# Fitting a two-helix minibinder to a small Hymenobacter protein

The target, a putative small secreted protein from Hymenobacter: MKKALYPMLAAALLLSACDEADIEKGTPSCVRQKIINLERDTPCDEGAYVKEYSFQGKTVYVFDAGNCIADGSAEVTDADCNTLGYLGGFGGSIQINGENFSNAKYKRTVWEQ

The starting binder, 63 residues long: SKEEEMEMLREMIEFLQREIERQLAAKRAGAGAPLSERMAARNELKATQRALRRAKRMLRDLQ

Folding the sequences together gives this model.
């Protein structure tokens, strides 16, 4: 019986993963679409993520395409997918909407590679 | 039991993490391969990463 549990569990995980991105529930639909596009389009094999923060009284999302691009930047959006700014990149940007993003409160990772 | 399911998920997570490392190494070694082979390797890696995400979420939901 224990031998049968591994194959069945592995098959279920692989079948589900082939058909869908596994994005946390409650993620806004526009953010879900951006995640689908990010997973499709990133040139990186690892290090990509989308994280949810509280910042300036709002829920915001940070989209990082991975760790394979020198001077890469992470887009920050609100829950309606309006771009608020970019973190990192050439020059090492750290501010969003006039405030240091280090003040943001991490809430959860909604997707990662 | 719940404890048995959690242990199985932990073992599956460890397996998937090792498989991802194997696939990453294979991709680095195969950088000069034909496009079709590189795309297949890319798709295989994405599928394994998706399985790992799901396994982690399942384990979190049991805790």
């Amino acid at each position: 019986m224990k031998k049968a549990l591994y194959p069945m569990l592995a098959a279920a995980l692989l079948l589900s993963a082939c058909d869908e991105a596994d994005i946390e529930k409650g993620t806004p639909s526009c953010v879900r679409q951006k995640i689908i596009n990010l997973e499709r389009d990133t040139p990186c094999d690892e290090g990509a993520y989308v994280k949810e923060y509280s910042f300036q009284g709002k829920t915001v999302y940070v989209f990082d395409a991975g760790n394979c691009i020198a001077d890469g930047s992470a887009e920050v959006t609100d829950a309606d997918c309006n771009t608020l700014g970019y973190l990192g990149g050439f020059g090492g940007s750290i501010q969003i909407n006039g405030e240091n993003f280090s003040n943001a409160k991490y809430k959860r990772t909604v997707w990662e590679q | 039991s719940k404890e048995e399911e959690m242990e199985m998920l932990r073992e599956m997570i460890e397996f998937l993490q090792r498989e991802i490392e194997r696939q990453l190494a294979a991709k680095r070694a195969g950088a000069g391969a034909p496009l079709s082979e590189r795309m297949a390797a890319r798709n295989e890696l994405k599928a394994t990463q998706r399985a790992l995400r799901r396994a982690k979420r399942m384990l979190r939901d049991l805790q």

The binder's first helix touches the target's Tyr6 and Ala10 and reaches its Asp45 loop. The second runs past target Leu13 and Ser16, the acidic Glu24 and Glu39, and a strand bearing Trp111 and Glu112. Nobody has measured binding here, and every structure and effect below comes from prediction.

Each variant carries two swaps in the binder and is compared with the current lead, initially the starting design.

## Along the two helices

With leucine in place of Met8 and methionine in place of Gln23, both in helix 1, predicted affinity is lower. Position 8 trades a faint touch on target Leu9 for one on target Tyr6, and position 23 has no steady partner either way. The binder's Arg53 even gains a backbone hydrogen bond to target Ala21, so the contacts don't explain the decline.

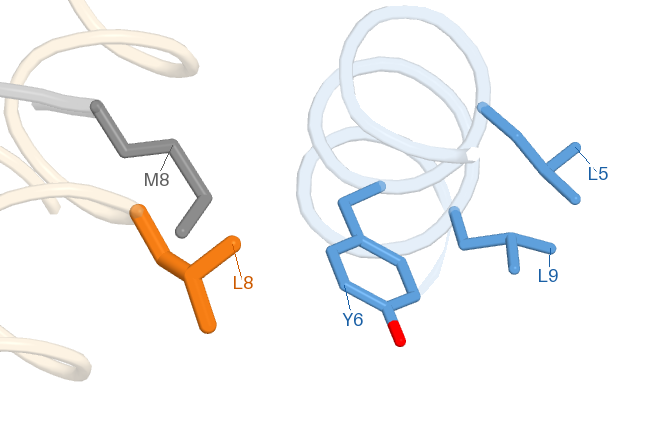
Leucine in place of Met8 near target Leu5, Tyr6 and Leu9, with the old side chain gray, the new one orange and the target's residues blue. These views use one predicted model apiece and draw its polar contacts as dashes; the text goes by what most predictions agree on, which may be fewer bonds.

In helix 2, glutamate in place of Lys46 and methionine in place of Arg54 make a far poorer predicted binder, with no reliable placement on the target. In the lead, Lys46 hydrogen-bonds to the backbone of target Glu39, and Arg54 rests against target Leu13 and Ser16. Losing two positive charges and adding a negative one plausibly suits this acidic surface badly.

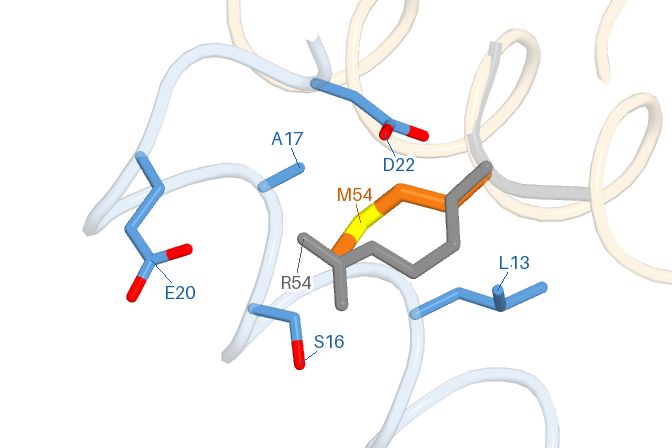
Methionine in place of Arg54, overlaid on the lead's pose near target Leu13, Ser16 and Asp22.

Asparagine in place of Arg50 with leucine in place of Arg53, also in helix 2, is computed to be strongly unfavorable, and the docking becomes uncertain. Both arginines form salt bridges with target Glu39, and Arg53 also lies against target Trp111 and Glu112. Shorter, neutral side chains cannot supply those charge pairs.

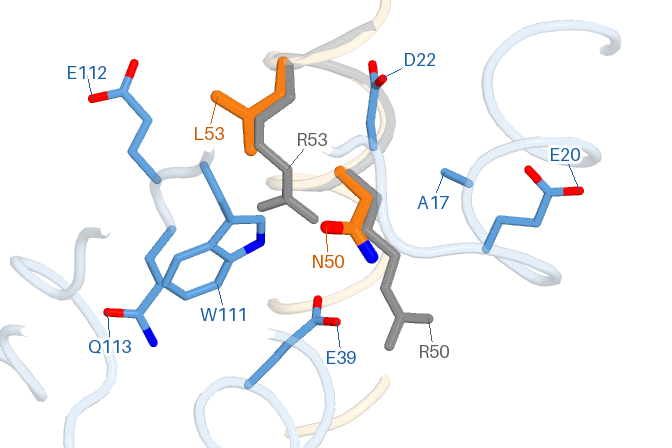
Asparagine in place of Arg50 and leucine in place of Arg53, overlaid on the lead's pose near target Glu39, Trp111 and Glu112.

## The Asp45 loop and the acidic residues nearby

Arginine in place of Lys27 in helix 1, with lysine in place of Arg42 in helix 2, is predicted to bind better. Position 27 keeps its packing and salt bridge with target Asp45. Position 42 leaves the backbone of target Arg40 and Thr42 for that of Cys44, and adds its own salt bridge to Asp45. That extra charge pair may help, though neither swap is tested alone. This variant becomes the current lead.

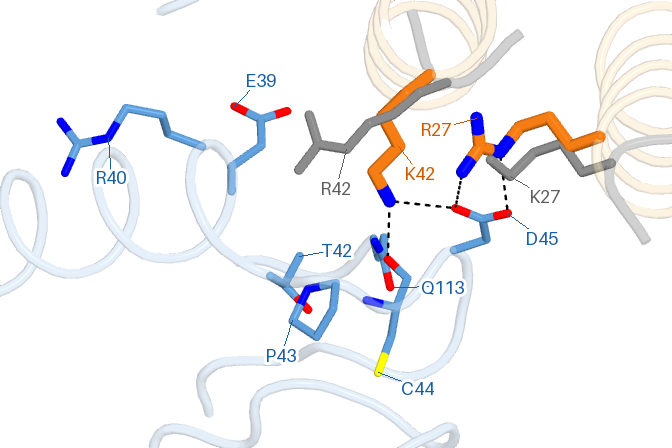
Arginine in place of Lys27 and lysine in place of Arg42, beside target Arg40, Thr42, Cys44 and Asp45.

Predicted affinity is much lower with asparagine in place of Arg50 and aspartate in place of Ala55, both in helix 2. No dependable binding pose emerges. Asparagine again removes the charge that pairs with target Glu39, while aspartate adds an acid where alanine has no steady contact. Either could be responsible.

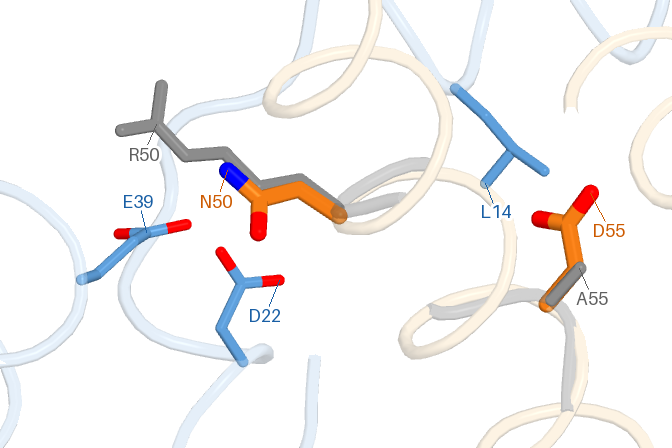
Asparagine in place of Arg50 and aspartate in place of Ala55, overlaid on the lead's pose near target Leu14, Asp22 and Glu39.

A variant with phenylalanine in place of Leu24 (helix 1) and tyrosine in place of Lys42 (helix 2) badly underperforms in silico, with no trustworthy pose. Both original residues meet target Asp45, leucine by packing and lysine through a salt bridge. Two aromatic rings may crowd the loop, and tyrosine lacks lysine's charge.

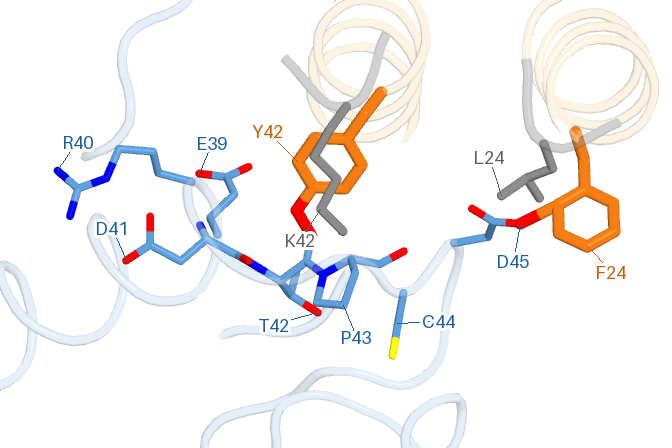
Phenylalanine in place of Leu24 and tyrosine in place of Lys42, near target Thr42, Cys44 and Asp45.

Lysine in place of Arg27, along with lysine in place of Arg57 late in helix 2, is predicted to bind worse. Position 27 holds target Asp45 as before, but position 57 loses its hydrogen bonds to the backbone of target Ala21 and Asp22. Arginine's broad, branched tip may serve that loop in a way lysine's single amine cannot.

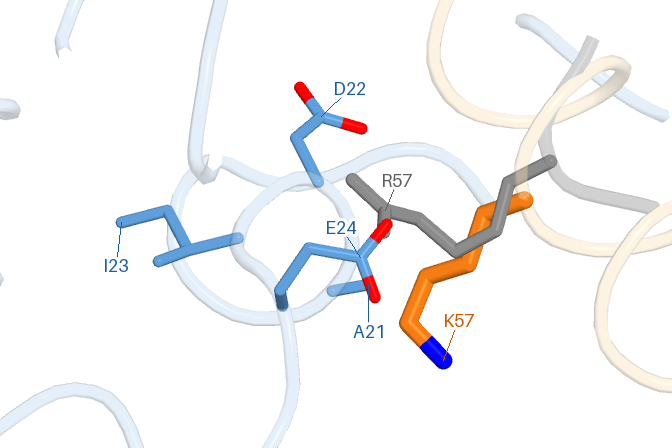
Lysine in place of Arg57 beside target Ala21, Asp22 and Glu24.

Isoleucine in place of Met8 and histidine in place of Arg50 give a poorer predicted binder. Ile8 extends helix 1's packing from target Tyr6 to Leu5 and Leu9 as well. His50 settles against target Asp19 and Ala21 but gives up the Glu39 salt bridge, a loss that may outweigh the added packing.

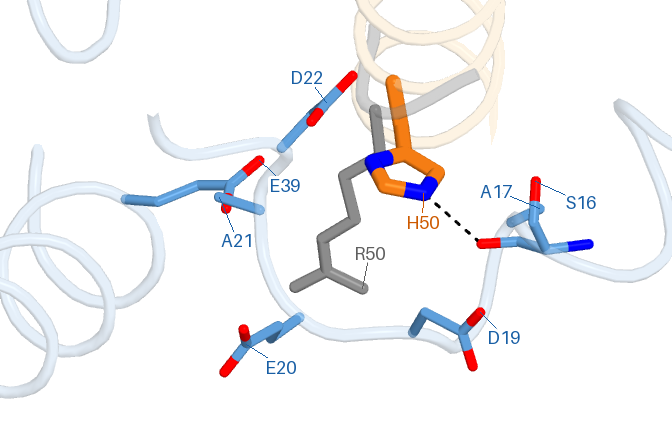
Histidine in place of Arg50 among target Asp19, Ala21 and Glu39.

## Helix 1 and the edges of the site

Isoleucine in place of Leu24, with methionine in place of Glu44 in helix 2, outperforms the current lead in silico and replaces it. Where leucine packs against target Asp45 only, isoleucine, which branches closer to the backbone, also meets Glu46. The binder's Glu11 picks up packing and a hydrogen bond with target Tyr6. Position 44 has no steady partner before or after, though shedding an acid could help near an acidic target.

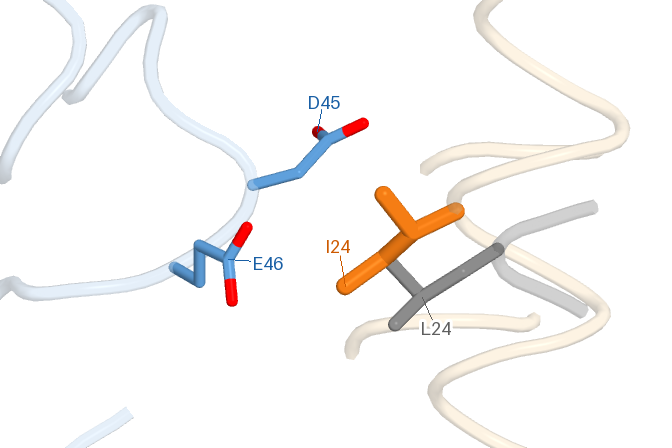
Isoleucine in place of Leu24 beside target Asp45 and Glu46.

Methionine in place of Arg27 plus glycine in place of Ala55 is computed to be very unfavorable. Met27 only grazes target Asp45, and the salt bridge is gone. Gly55 loses alanine's light touch on target Leu13, and the binder's Arg54 slips off target Ser16. The missing charge is a likely cause, but glycine may also loosen helix 2.

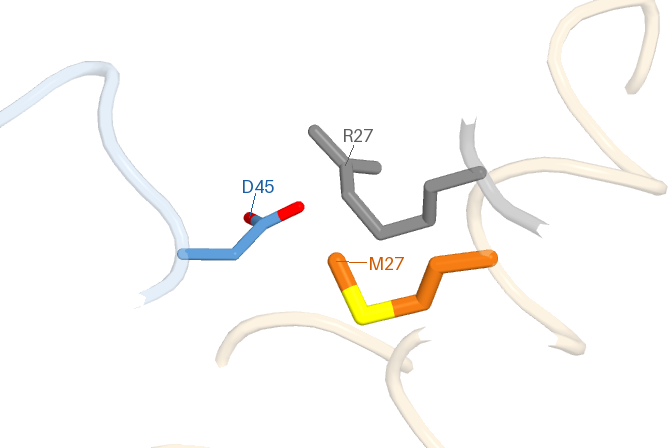
Methionine in place of Arg27 beside target Asp45.

With arginine in place of Glu5 early in helix 1 and tryptophan in place of Lys56 late in helix 2, predicted affinity is far lower and the binder's position is unresolved. In the lead, Glu5 has no steady contact and Lys56 only brushes target Glu112, so the contacts offer little explanation.

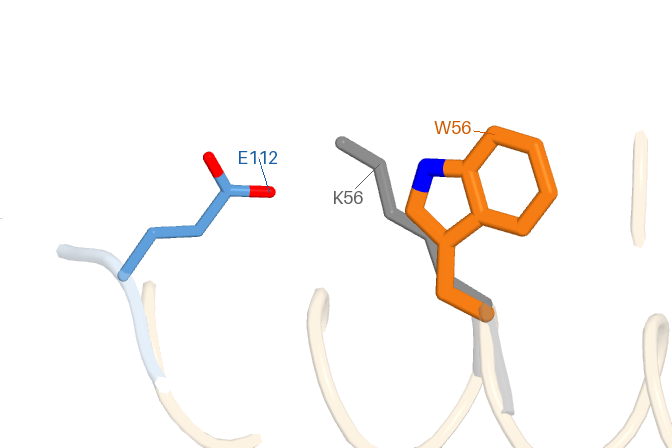
Tryptophan in place of Lys56, overlaid on the lead's pose near target Glu112.

Phenylalanine in place of Leu9 and alanine in place of Ile24, both in helix 1, are predicted to bind much worse. Phe9 loses a marginal contact with the target's own Leu9. Ala24 hardly reaches target Asp45 and misses Glu46, while the binder's Lys42 lets go of target Cys44 and Asp45. Alanine seems too small to support this loop, although phenylalanine may share the blame.

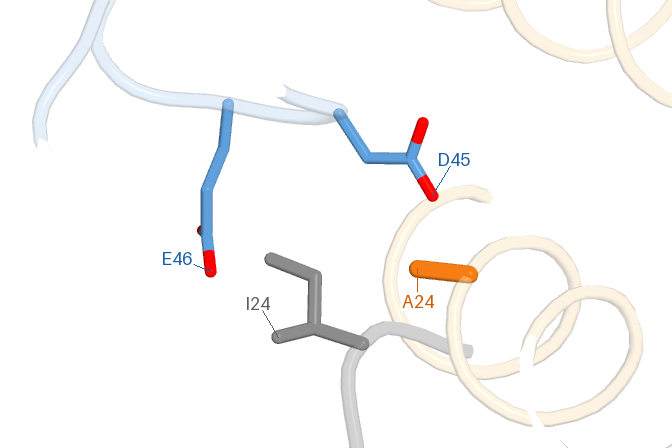
Alanine in place of Ile24 beside target Asp45 and Glu46.

## The face of helix 2 and its neighbors

Lysine in place of Leu35 and histidine in place of Gln49, both in helix 2, make a better predicted binder, which becomes the current lead. Histidine keeps glutamine's hydrogen bond to the backbone of target Asp45 and its packing on Gln113, and the ring adds contact with Glu46. Position 35 stays clear of the target.

Elsewhere, the binder's Arg50 gains backbone hydrogen bonds to target Cys18 and Glu20, while its Lys42 and Arg53 lose their salt bridges to target Asp45 and Glu39, respectively. The benefit may come from this whole rearrangement, and those two bridges appear dispensable.

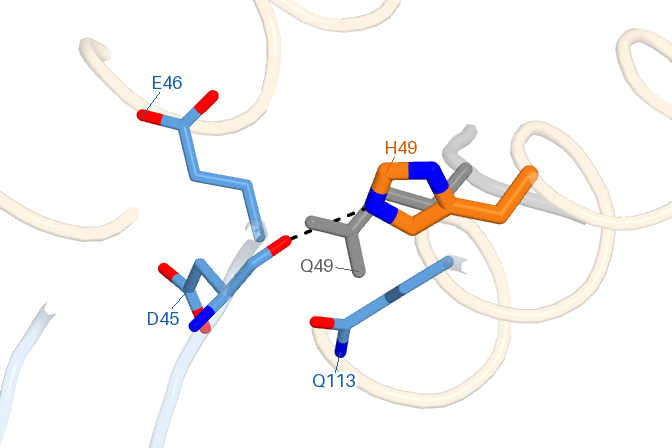
Histidine in place of Gln49 beside target Asp45, Glu46 and Gln113.

Valine in place of Phe15 (helix 1) together with valine in place of Arg53 underperforms in silico. Val15 no longer reaches target Ala10. Arg53 ties the target's Asp22 loop to its strand, with backbone hydrogen bonds to Asp22 and Val110, packing on Trp111 and a salt bridge to Glu24. Val53 merely packs against target Asp22 and Glu112. The binder's Arg54 and Arg57 take up similar contacts, which may cushion the loss.

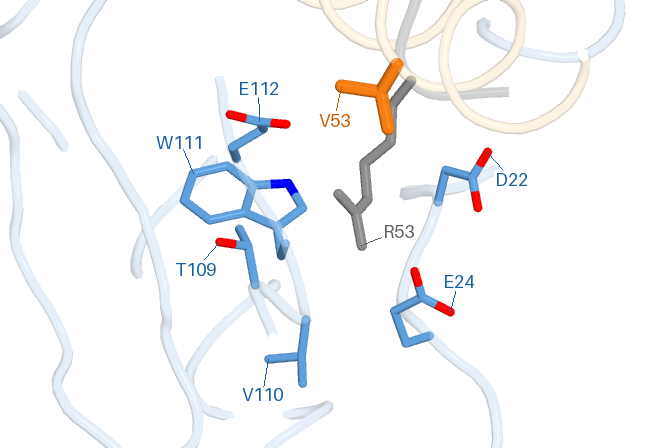
Valine in place of Arg53 among target Asp22, Glu24, Val110, Trp111 and Glu112.

Arginine in place of Lys42 with leucine in place of Ala55 leaves predicted affinity about the same, so the lead stands. Arg42 hydrogen-bonds to the backbone of target Arg40 as well as Thr42. Leu55 packs against target Leu14, where alanine only skims Leu13. The binder also shifts, with helix 1 trading some contacts at target Tyr6 and Leu9 for others at Pro7 and Met8, so gains and losses may cancel.

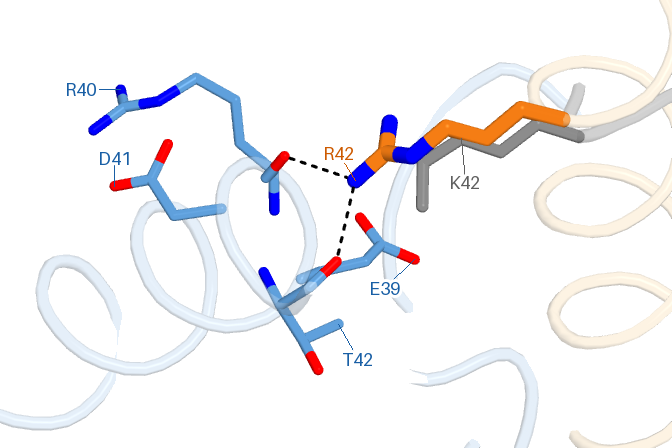
Arginine in place of Lys42 beside target Arg40 and Thr42.

Pairing arginine in place of Lys42 with leucine in place of Lys46 is computed to be roughly neutral, and neither swap is kept. Arg42 adds backbone hydrogen bonds to target Glu39 and Arg40. Leu46 packs against target Glu39 just as lysine does, suggesting that this position can manage without a charge.

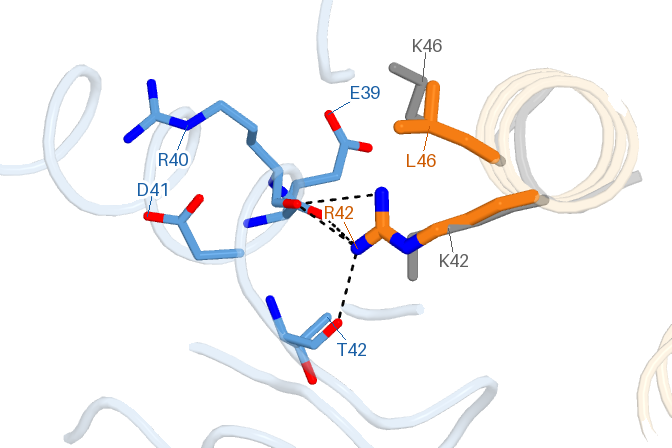
Arginine in place of Lys42 and leucine in place of Lys46, near target Glu39, Arg40 and Thr42.

Tryptophan in place of Met12 (helix 1) and lysine in place of Arg53 yield a far poorer predicted binder that finds no convincing pose. Flexible Met12 nestles among target Tyr6, Leu9, Ala10 and Leu13, where a rigid double ring may not fit. Lysine keeps the charge at 53 but is less suited to making several hydrogen bonds at once.

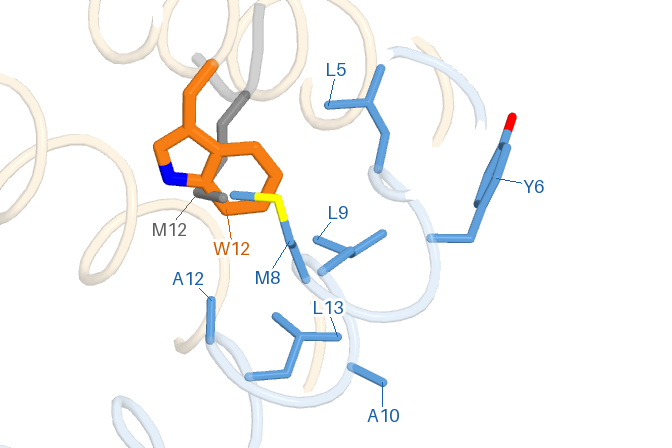
Tryptophan in place of Met12, overlaid on the lead's pose among target Tyr6, Leu9, Ala10 and Leu13.

## What the target wants

The best design carries Ile24, Arg27, Lys35, Lys42, Met44 and His49. It is predicted to bind far better than the starting binder, with a confidently modelled interface.

Its sequence: SKEEEMEMLREMIEFLQREIERQIAARRAGAGAPKSERMAAKNMLKATHRALRRAKRMLRDLQ

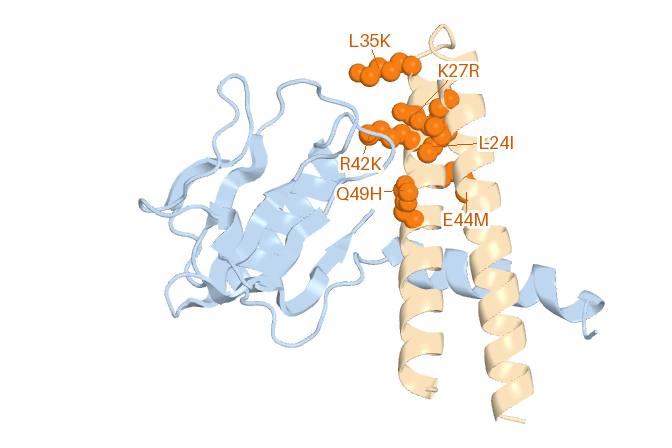
The final complex, with the target pale blue, the binder pale orange and side chains that differ from the start as orange spheres.

Because swaps come in pairs, each position's role is an inference. Against the target's hydrophobic first helix, the predictions favor the binder's Met12, Phe15 and small Ala51. At the target's Asp45 loop, they favor a mid-sized aliphatic residue at binder position 24, preferably isoleucine, a positive charge at 27, histidine at 49 and either lysine or arginine at 42.

Along helix 2, they favor keeping arginines at 50, 53, 54 and 57. Together these pair with the target's Asp22, Glu24 and Glu39 and hydrogen-bond to its backbone and Ser16. Binder position 46 accepts lysine or leucine.

The predictions argue against replacing those arginines, even with lysine at 53 or 57, and against acids at 46 or 55, glycine at 55, alanine at 24 and aromatic rings at 9, 12, 24, 42 or 56. Above all, they favor long, positive side chains facing the target's acidic residues, supported by close-fitting nonpolar ones.